The target is a bacterial nuclear transport factor 2 family protein.

Target sequence: MNTAEGVLDLHRVAINDRDLEAYRATMHFPFTYQNYSGVALTIATAADVGSAAQLPWNIILRSDPKWRQTTFDTVEAVARSVSSAVFKVRFRRIDDGGRASGAYQAIWIATFRDGRWGIQFRHNLGLEEA

Starting minibinder sequence: GEDEDDDDDDDEDEEEEEEFLRRMIDVRKEALEIQREVIEEIMEDNDGDDDDTKDIIKILREQPRFLERQLESVQRKYERLQRSH

Co-folded model of the target and the binder:
Amino acid sequence: MNTAEGVLDLHRVAINDRDLEAYRATMHFPFTYQNYSGVALTIATAADVGSAAQLPWNIILRSDPKWRQTTFDTVEAVARSVSSAVFKVRFRRIDDGGRASGAYQAIWIATFRDGRWGIQFRHNLGLEEA
Amino acid sequence: GEDEDDDDDDDEDEEEEEEFLRRMIDVRKEALEIQREVIEEIMEDNDGDDDDTKDIIKILREQPRFLERQLESVQRKYERLQRSH
């Protein structure tokens, strides 16, 4: 499947599985992670993932040690172009007992480059509140 | 003499930091350029009227400011390091 929606789901699944090779395969570089509170990370190449840049599951577990997986409540393509797709994602973090924390929202942006879709940007917006 | 590595270690630390900062500048410039291109394409194709789309586009238009500020900060660190030599 070479679709923006497909690679977005594979990216989420790779994070849930703590699968480094699958995670890298869903990305485009340079990759940017930002959150609204001013944290930003730019990863230059696939080789930097897990070496120069911390893995997302390690970051998540440090701040939420009960986290076991992330589930999407909604995935909405809110804007598209010929080479970009912007998704608003609402998600919850689930513990071993199946309990969800609060709702979170993010913008995930996929781009079509080098003949495939890949995740180019993740922008965590934090708790879902307007 | 023997190999004495304190001076070499100091030179390597500064060269590593300088190269790291230069790389971060180059990568962040490229990321910023890509981010701006994506936003421009999205705005052209989604001159939209949907409230959710407008809200997301507004958020996206502010995102380059984060990268710009970080780029300026890294550039200032790089310039200070170069001036120390």

All structures and outcomes here are computed predictions, and none has been confirmed by experiment.

What happens with the binder substitution I42K, when I42 in the first helix rests against the target's A79, R80 and V86? The design is predicted to bind far worse, so the starting sequence remains the parent sequence. The model cannot place this variant reliably, perhaps because a charged side chain is costly to bury where isoleucine sat.

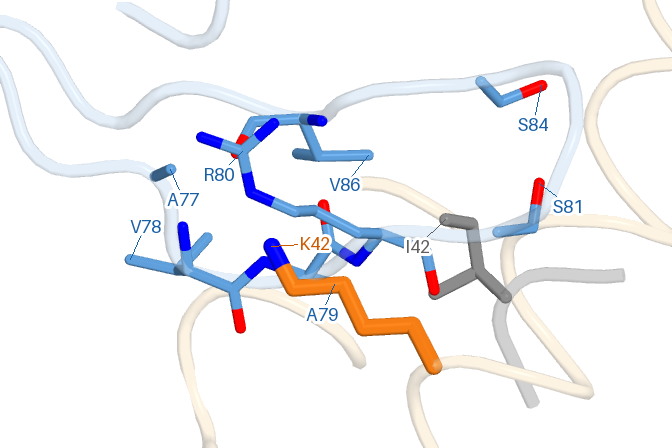
I42K overlaid on the earlier pose near target A79, R80 and V86, with the old side chain gray, the new one orange and target residues blue. Dashes in these pictures mark polar contacts in a single prediction; the description keeps to bonds found in a majority of the models.

How does Q63F fare, replacing a second-helix glutamine that hydrogen-bonds to target H123? It is predicted to be advantageous and enters the parent sequence. F63 gives up that bond but still touches H123 and reaches the target's I107 and I109, suggesting that this largely nonpolar patch prefers a ring to an amide.

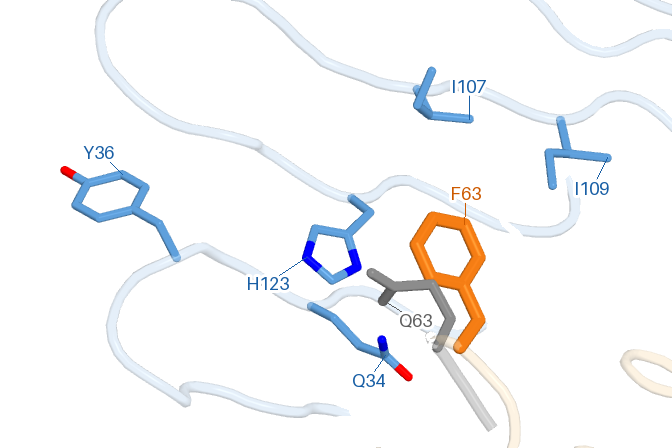
Q63F beside target I107, I109 and H123.

What about D52K+L67I in the second helix, where D52 has no stable partner and L67 only grazes target Q34 and T42? The pair is predicted to bind better, and both substitutions are kept. K52 forms a salt bridge with target E76, while I67 settles against target T32. Matching opposite charges is a plausible reason, though either change could be responsible.

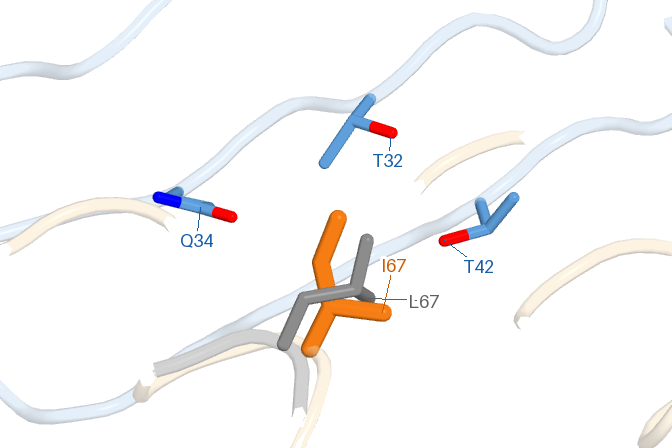
L67I near target T32, Q34 and T42.

Binder I56 touches target V78, and binder Q70 hydrogen-bonds to the backbone of target A40, so what does I56T+Q70R do? It is predicted to be tolerated, with no clear gain, and the parent sequence stays. T56 still meets V78, while R70 only brushes A40. The lost bond may matter little, or small gains elsewhere may offset it.

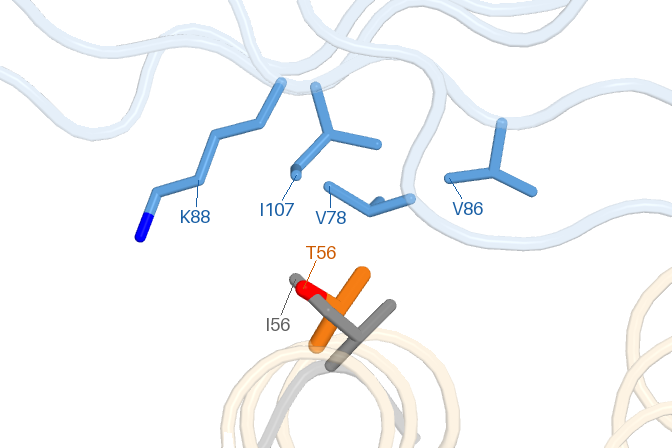
I56T near target V78, V86 and K88.

Does Q70T alone, altering that same link to target A40, change anything? The design is predicted to bind about as well and is not adopted. T70 lies against A40 without the hydrogen bond, which again suggests that the bond is dispensable.

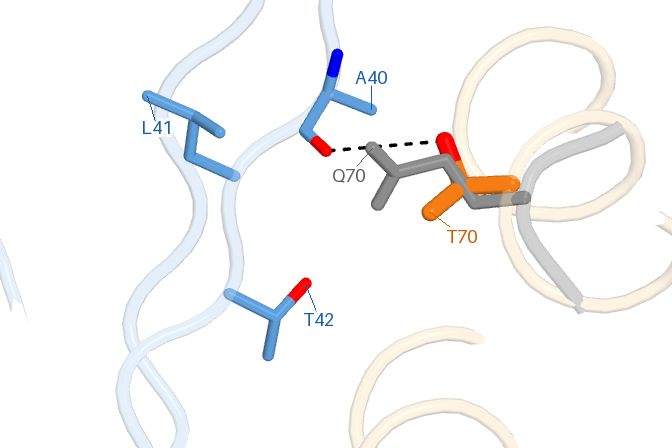
Q70T beside target A40, L41 and T42.

What follows from V38R, at a first-helix valine that sits against target S84? This substitution is predicted to be very damaging and is dropped. R38 hydrogen-bonds to target S83 and touches T111, but approaches the target's positively charged R113, while binder I42 loses its contacts with target A79, R80 and S81. Repulsion and crowding probably outweigh the new bond.

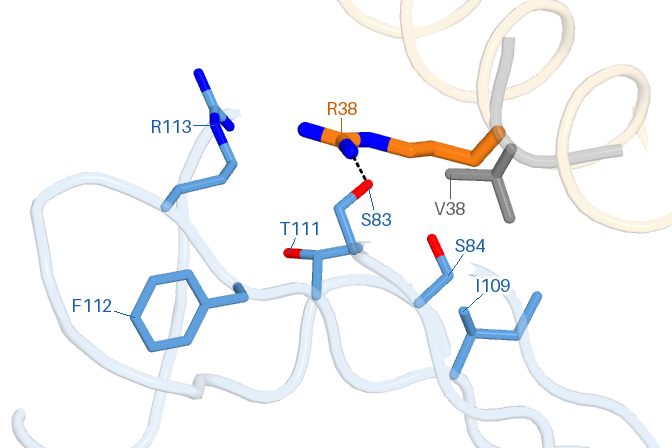
V38R among target S83, S84, T111 and R113.

How does I42V+I56L+F66N compare, when I42 covers target A79 to S81 and V86, I56 meets target V78, and F66 spans target Q34, G38 and H123? It is predicted to bind much worse and is discarded. V42 scarcely reaches its patch, L56 keeps V78, N66 hydrogen-bonds to Q34, and the salt bridge from binder K52 disappears. Looser packing at position 42 is a reasonable suspect, but it is not tested separately.

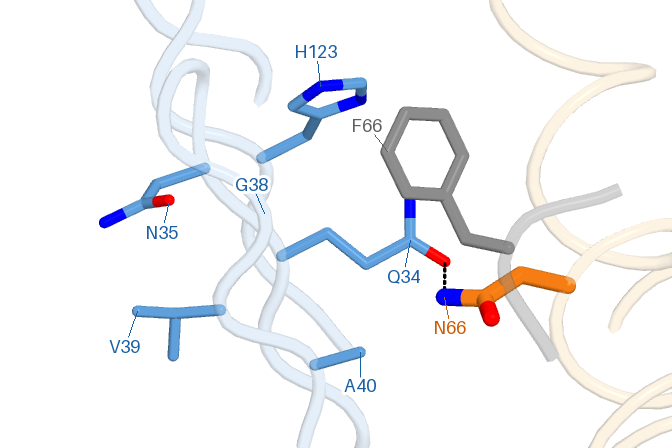
F66N near target Q34, G38 and H123.

What comes of M24Q+Q35L+Q70T, given that M24 has no lasting contact, Q35 touches target F121, and Q70 bonds to target A40? The combination is predicted to be helpful and becomes the parent sequence. Q24 stays out of contact, L35 rests on F121, T70 skims A40, and the backbone of binder F63 gains a hydrogen bond to target Q34. Since Q70T alone changes little, leucine against an aromatic ring is an attractive explanation, although M24Q may contribute.

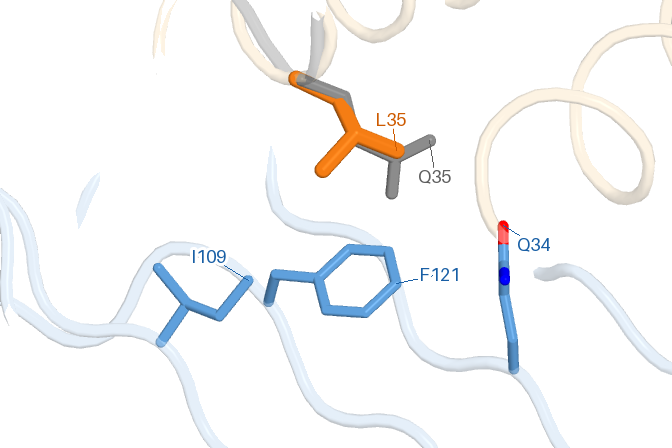
Q35L beside target Q34, I109 and F121.

What is the effect of R23K+I56L, where R23 forms a salt bridge with target D48 and I56 contacts target V78? The pair is predicted to be harmless but no improvement, so it is not kept. K23 has no consistent partner and L56 stays on V78. The bridge may be worth little, as is common for charge pairs exposed to water.

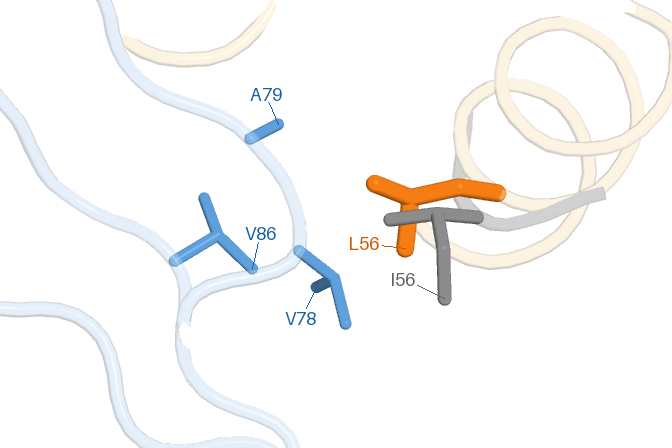
I56L near target V78, A79 and V86.

Binder V38 meets target S84, D45 engages target S81 and V82, and F63 lies on target I107, F121 and H123, so how does V38A+D45T+F63R perform? It is predicted to be very harmful, leaving the parent sequence unchanged. A38 hardly reaches S84, T45 shifts to target R80, and R63 bonds to H123 but leaves I107 and F121. Lost nonpolar contact is a likely cost, though the blame cannot be apportioned.

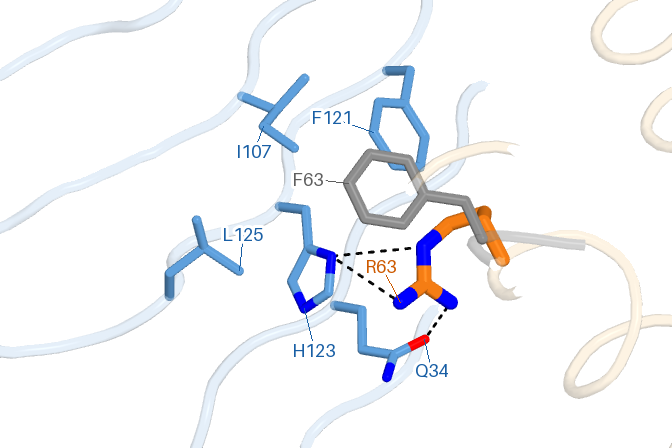
F63R among target Q34, I107, F121 and H123.

What about I34D+I56L, with I34 nestled against target P30, R113 and Q120, and I56 against target V78? This design is predicted to bind worse and is set aside. D34 gains a salt bridge to R113 and a hydrogen bond to Q120 but loses P30, while L56 keeps V78. Because I56L is tolerated alongside R23K, aspartate is the likelier cause: its polar bonds may not repay the cost of shedding water.

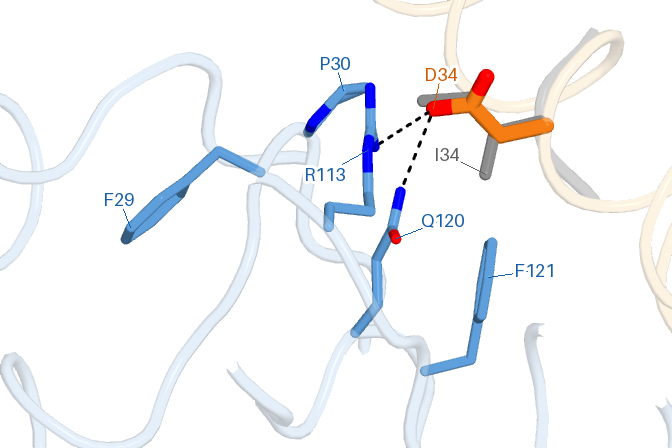
I34D beside target P30, R113 and Q120.

Where does R28L+E30I+L35A lead, when the old residues touch target T42, P30 and F121, respectively? The set is predicted to be severely damaging and is not retained. L28 nearly loses T42, I30 and A35 keep their partners, and the backbone bond from binder F63 to target Q34 goes. Alanine may cover F121 too thinly, but the contacts do not fully explain so large a drop.

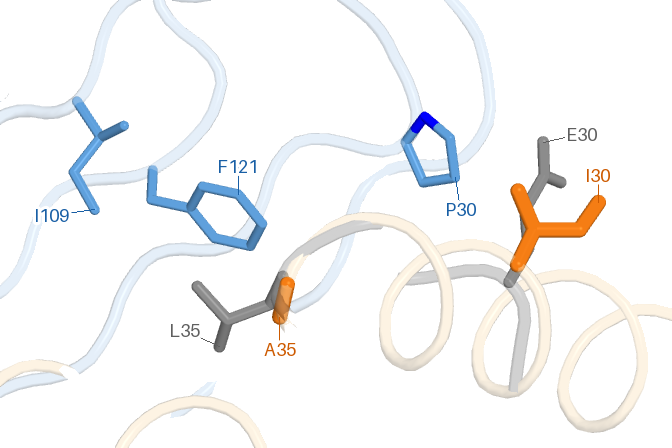
L35A and E30I near target P30, I109 and F121.

What does R23K do by itself, at the salt bridge to target D48? Predicted binding is essentially unchanged, and the parent sequence keeps arginine. K23 again finds no lasting contact, strengthening the inference that this bridge contributes little.

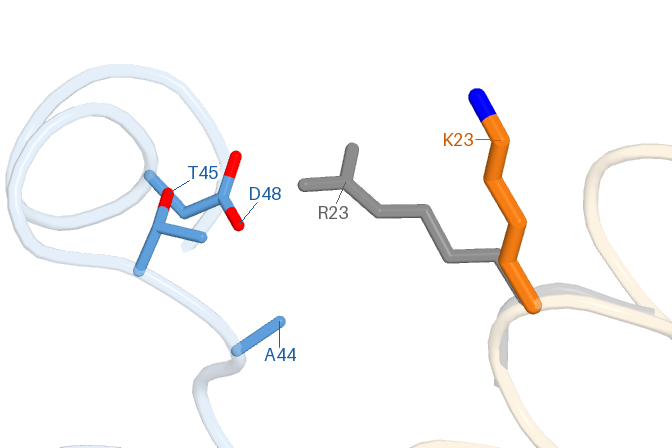
R23K near target A44, T45 and D48.

How does V27A+I56L turn out, given that V27 touches target P30, T42 and A44 while I56 touches target V78? It is predicted to be tolerated, without displacing the parent sequence. A27 retains only A44, and L56 stays on V78. Binder K52 also loses its salt bridge, so neither that bridge nor valine's wider reach appears essential.

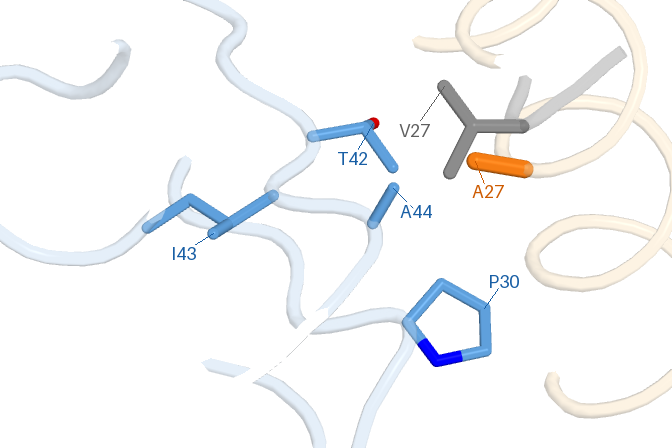
V27A beside target P30, T42 and A44.

And V27A+E30Q+F66G, which changes that same valine, the E30 beside target P30, and the F66 ring over target Q34, G38 and H123? The design is predicted to bind about equally well and is not carried forward. A27 holds target A44 and Q30 holds P30, while G66 makes only glancing contact. The ring seems dispensable, which points further toward position 42 in the earlier I42V+I56L+F66N design.

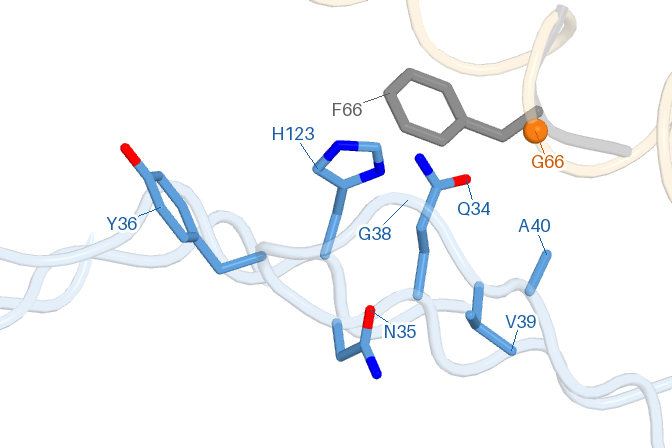
F66G near target Q34, G38, A40 and H123.

What results from A31V+I42L, where A31 faces target P30 and I42 fits against target A79 to S81 and V86? The pair is predicted to bind far worse and is rejected. Both new residues keep those partners, although binder V38 leaves target S84 and binder F63 loses its backbone bond. The contacts explain little here; extra bulk at 31 or different branching at 42 may unsettle the helix's fit.

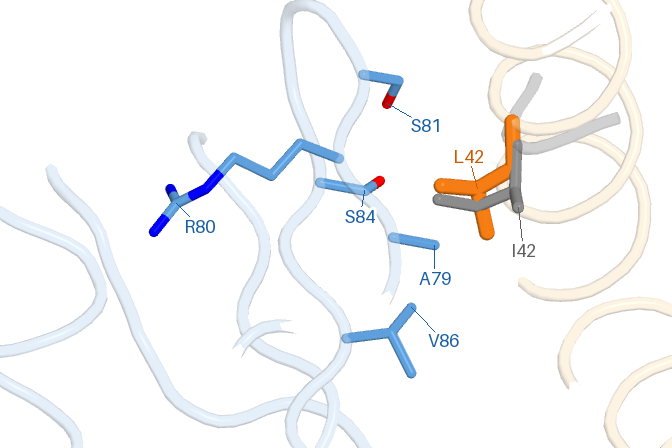
I42L among target A79, R80, S81 and V86.

How does A31L+L60F+F63R fare, with A31 on target P30, L60 on target V86, and F63 on target I107, F121 and H123? It is predicted to be highly harmful, and the parent sequence stands. L31 extends to target T32 and T42, F60 adds target I109, and R63 bonds to H123 but loses I107. Binder I42 and I67 lose target V86 and T32, respectively. The larger side chains may displace their neighbors, and arginine may suit this patch poorly.

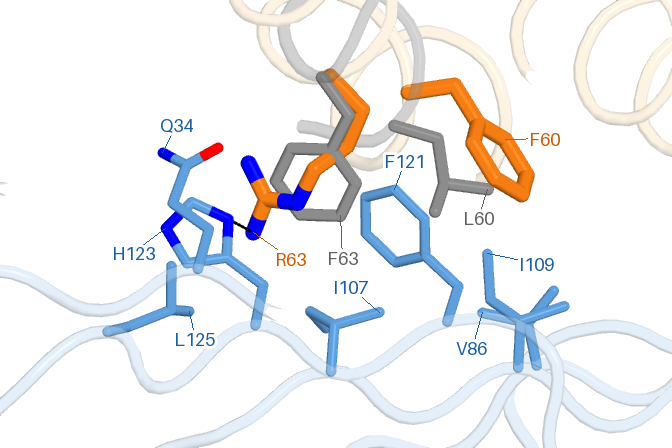
F63R and L60F near target V86, I107, I109 and H123.

What does V27I+F66Q bring, when V27 contacts target P30, T42 and A44 and F66 contacts target Q34, G38 and H123? It is predicted to be harmless, with no clear benefit, and is not adopted. I27 keeps T42 and A44, while Q66 touches Q34 and hydrogen-bonds to H123. Both positions appear to accept varied side chains.

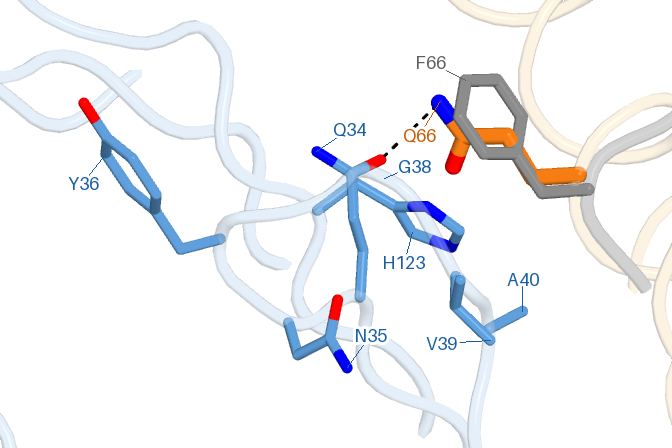
F66Q beside target Q34, G38 and H123.

The best design overall carries M24Q+Q35L+D52K+Q63F+L67I+Q70T. It is predicted to bind far better than the starting sequence, with a confidently modelled interface.

Final sequence: GEDEDDDDDDDEDEEEEEEFLRRQIDVRKEALEILREVIEEIMEDNDGDDDKTKDIIKILREFPRFIERTLESVQRKYERLQRSH

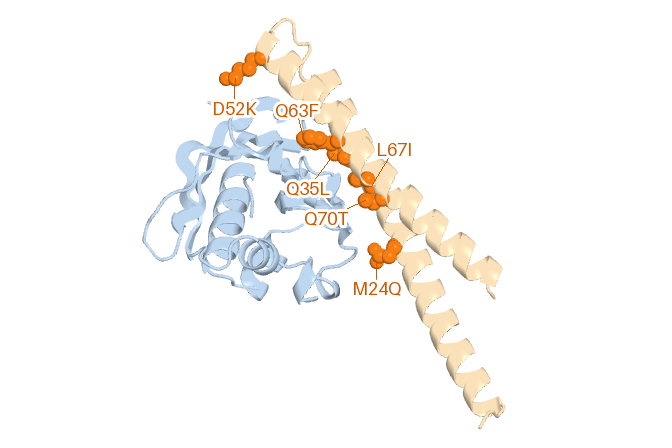
The whole final complex, with the target pale blue, the binder pale orange and side chains that differ from the start as orange spheres.

The predictions favor a binder whose two helices present closely fitting nonpolar side chains to the target's strands. The clearest preferences are isoleucine at binder position 42, against target A79 to S81 and V86, and phenylalanine at 63, against target I107, F121 and H123. Valine suits position 38, beside target S84, far better than arginine does. Combined substitutions give less direct support to binder I34 near target P30, L35 on target F121, I67 on target T32, a small residue at 31, and a positive charge at 52 opposite target E76. Binder positions 23, 27, 56, 66 and 70 appear more forgiving.

The predictions disfavor a positive charge at binder position 38 or 42, and probably aspartate at 34 or arginine at 63, even where new polar bonds form. They also argue for caution in enlarging 31 or 60, shrinking 35, or reshaping 42 with even a similar side chain.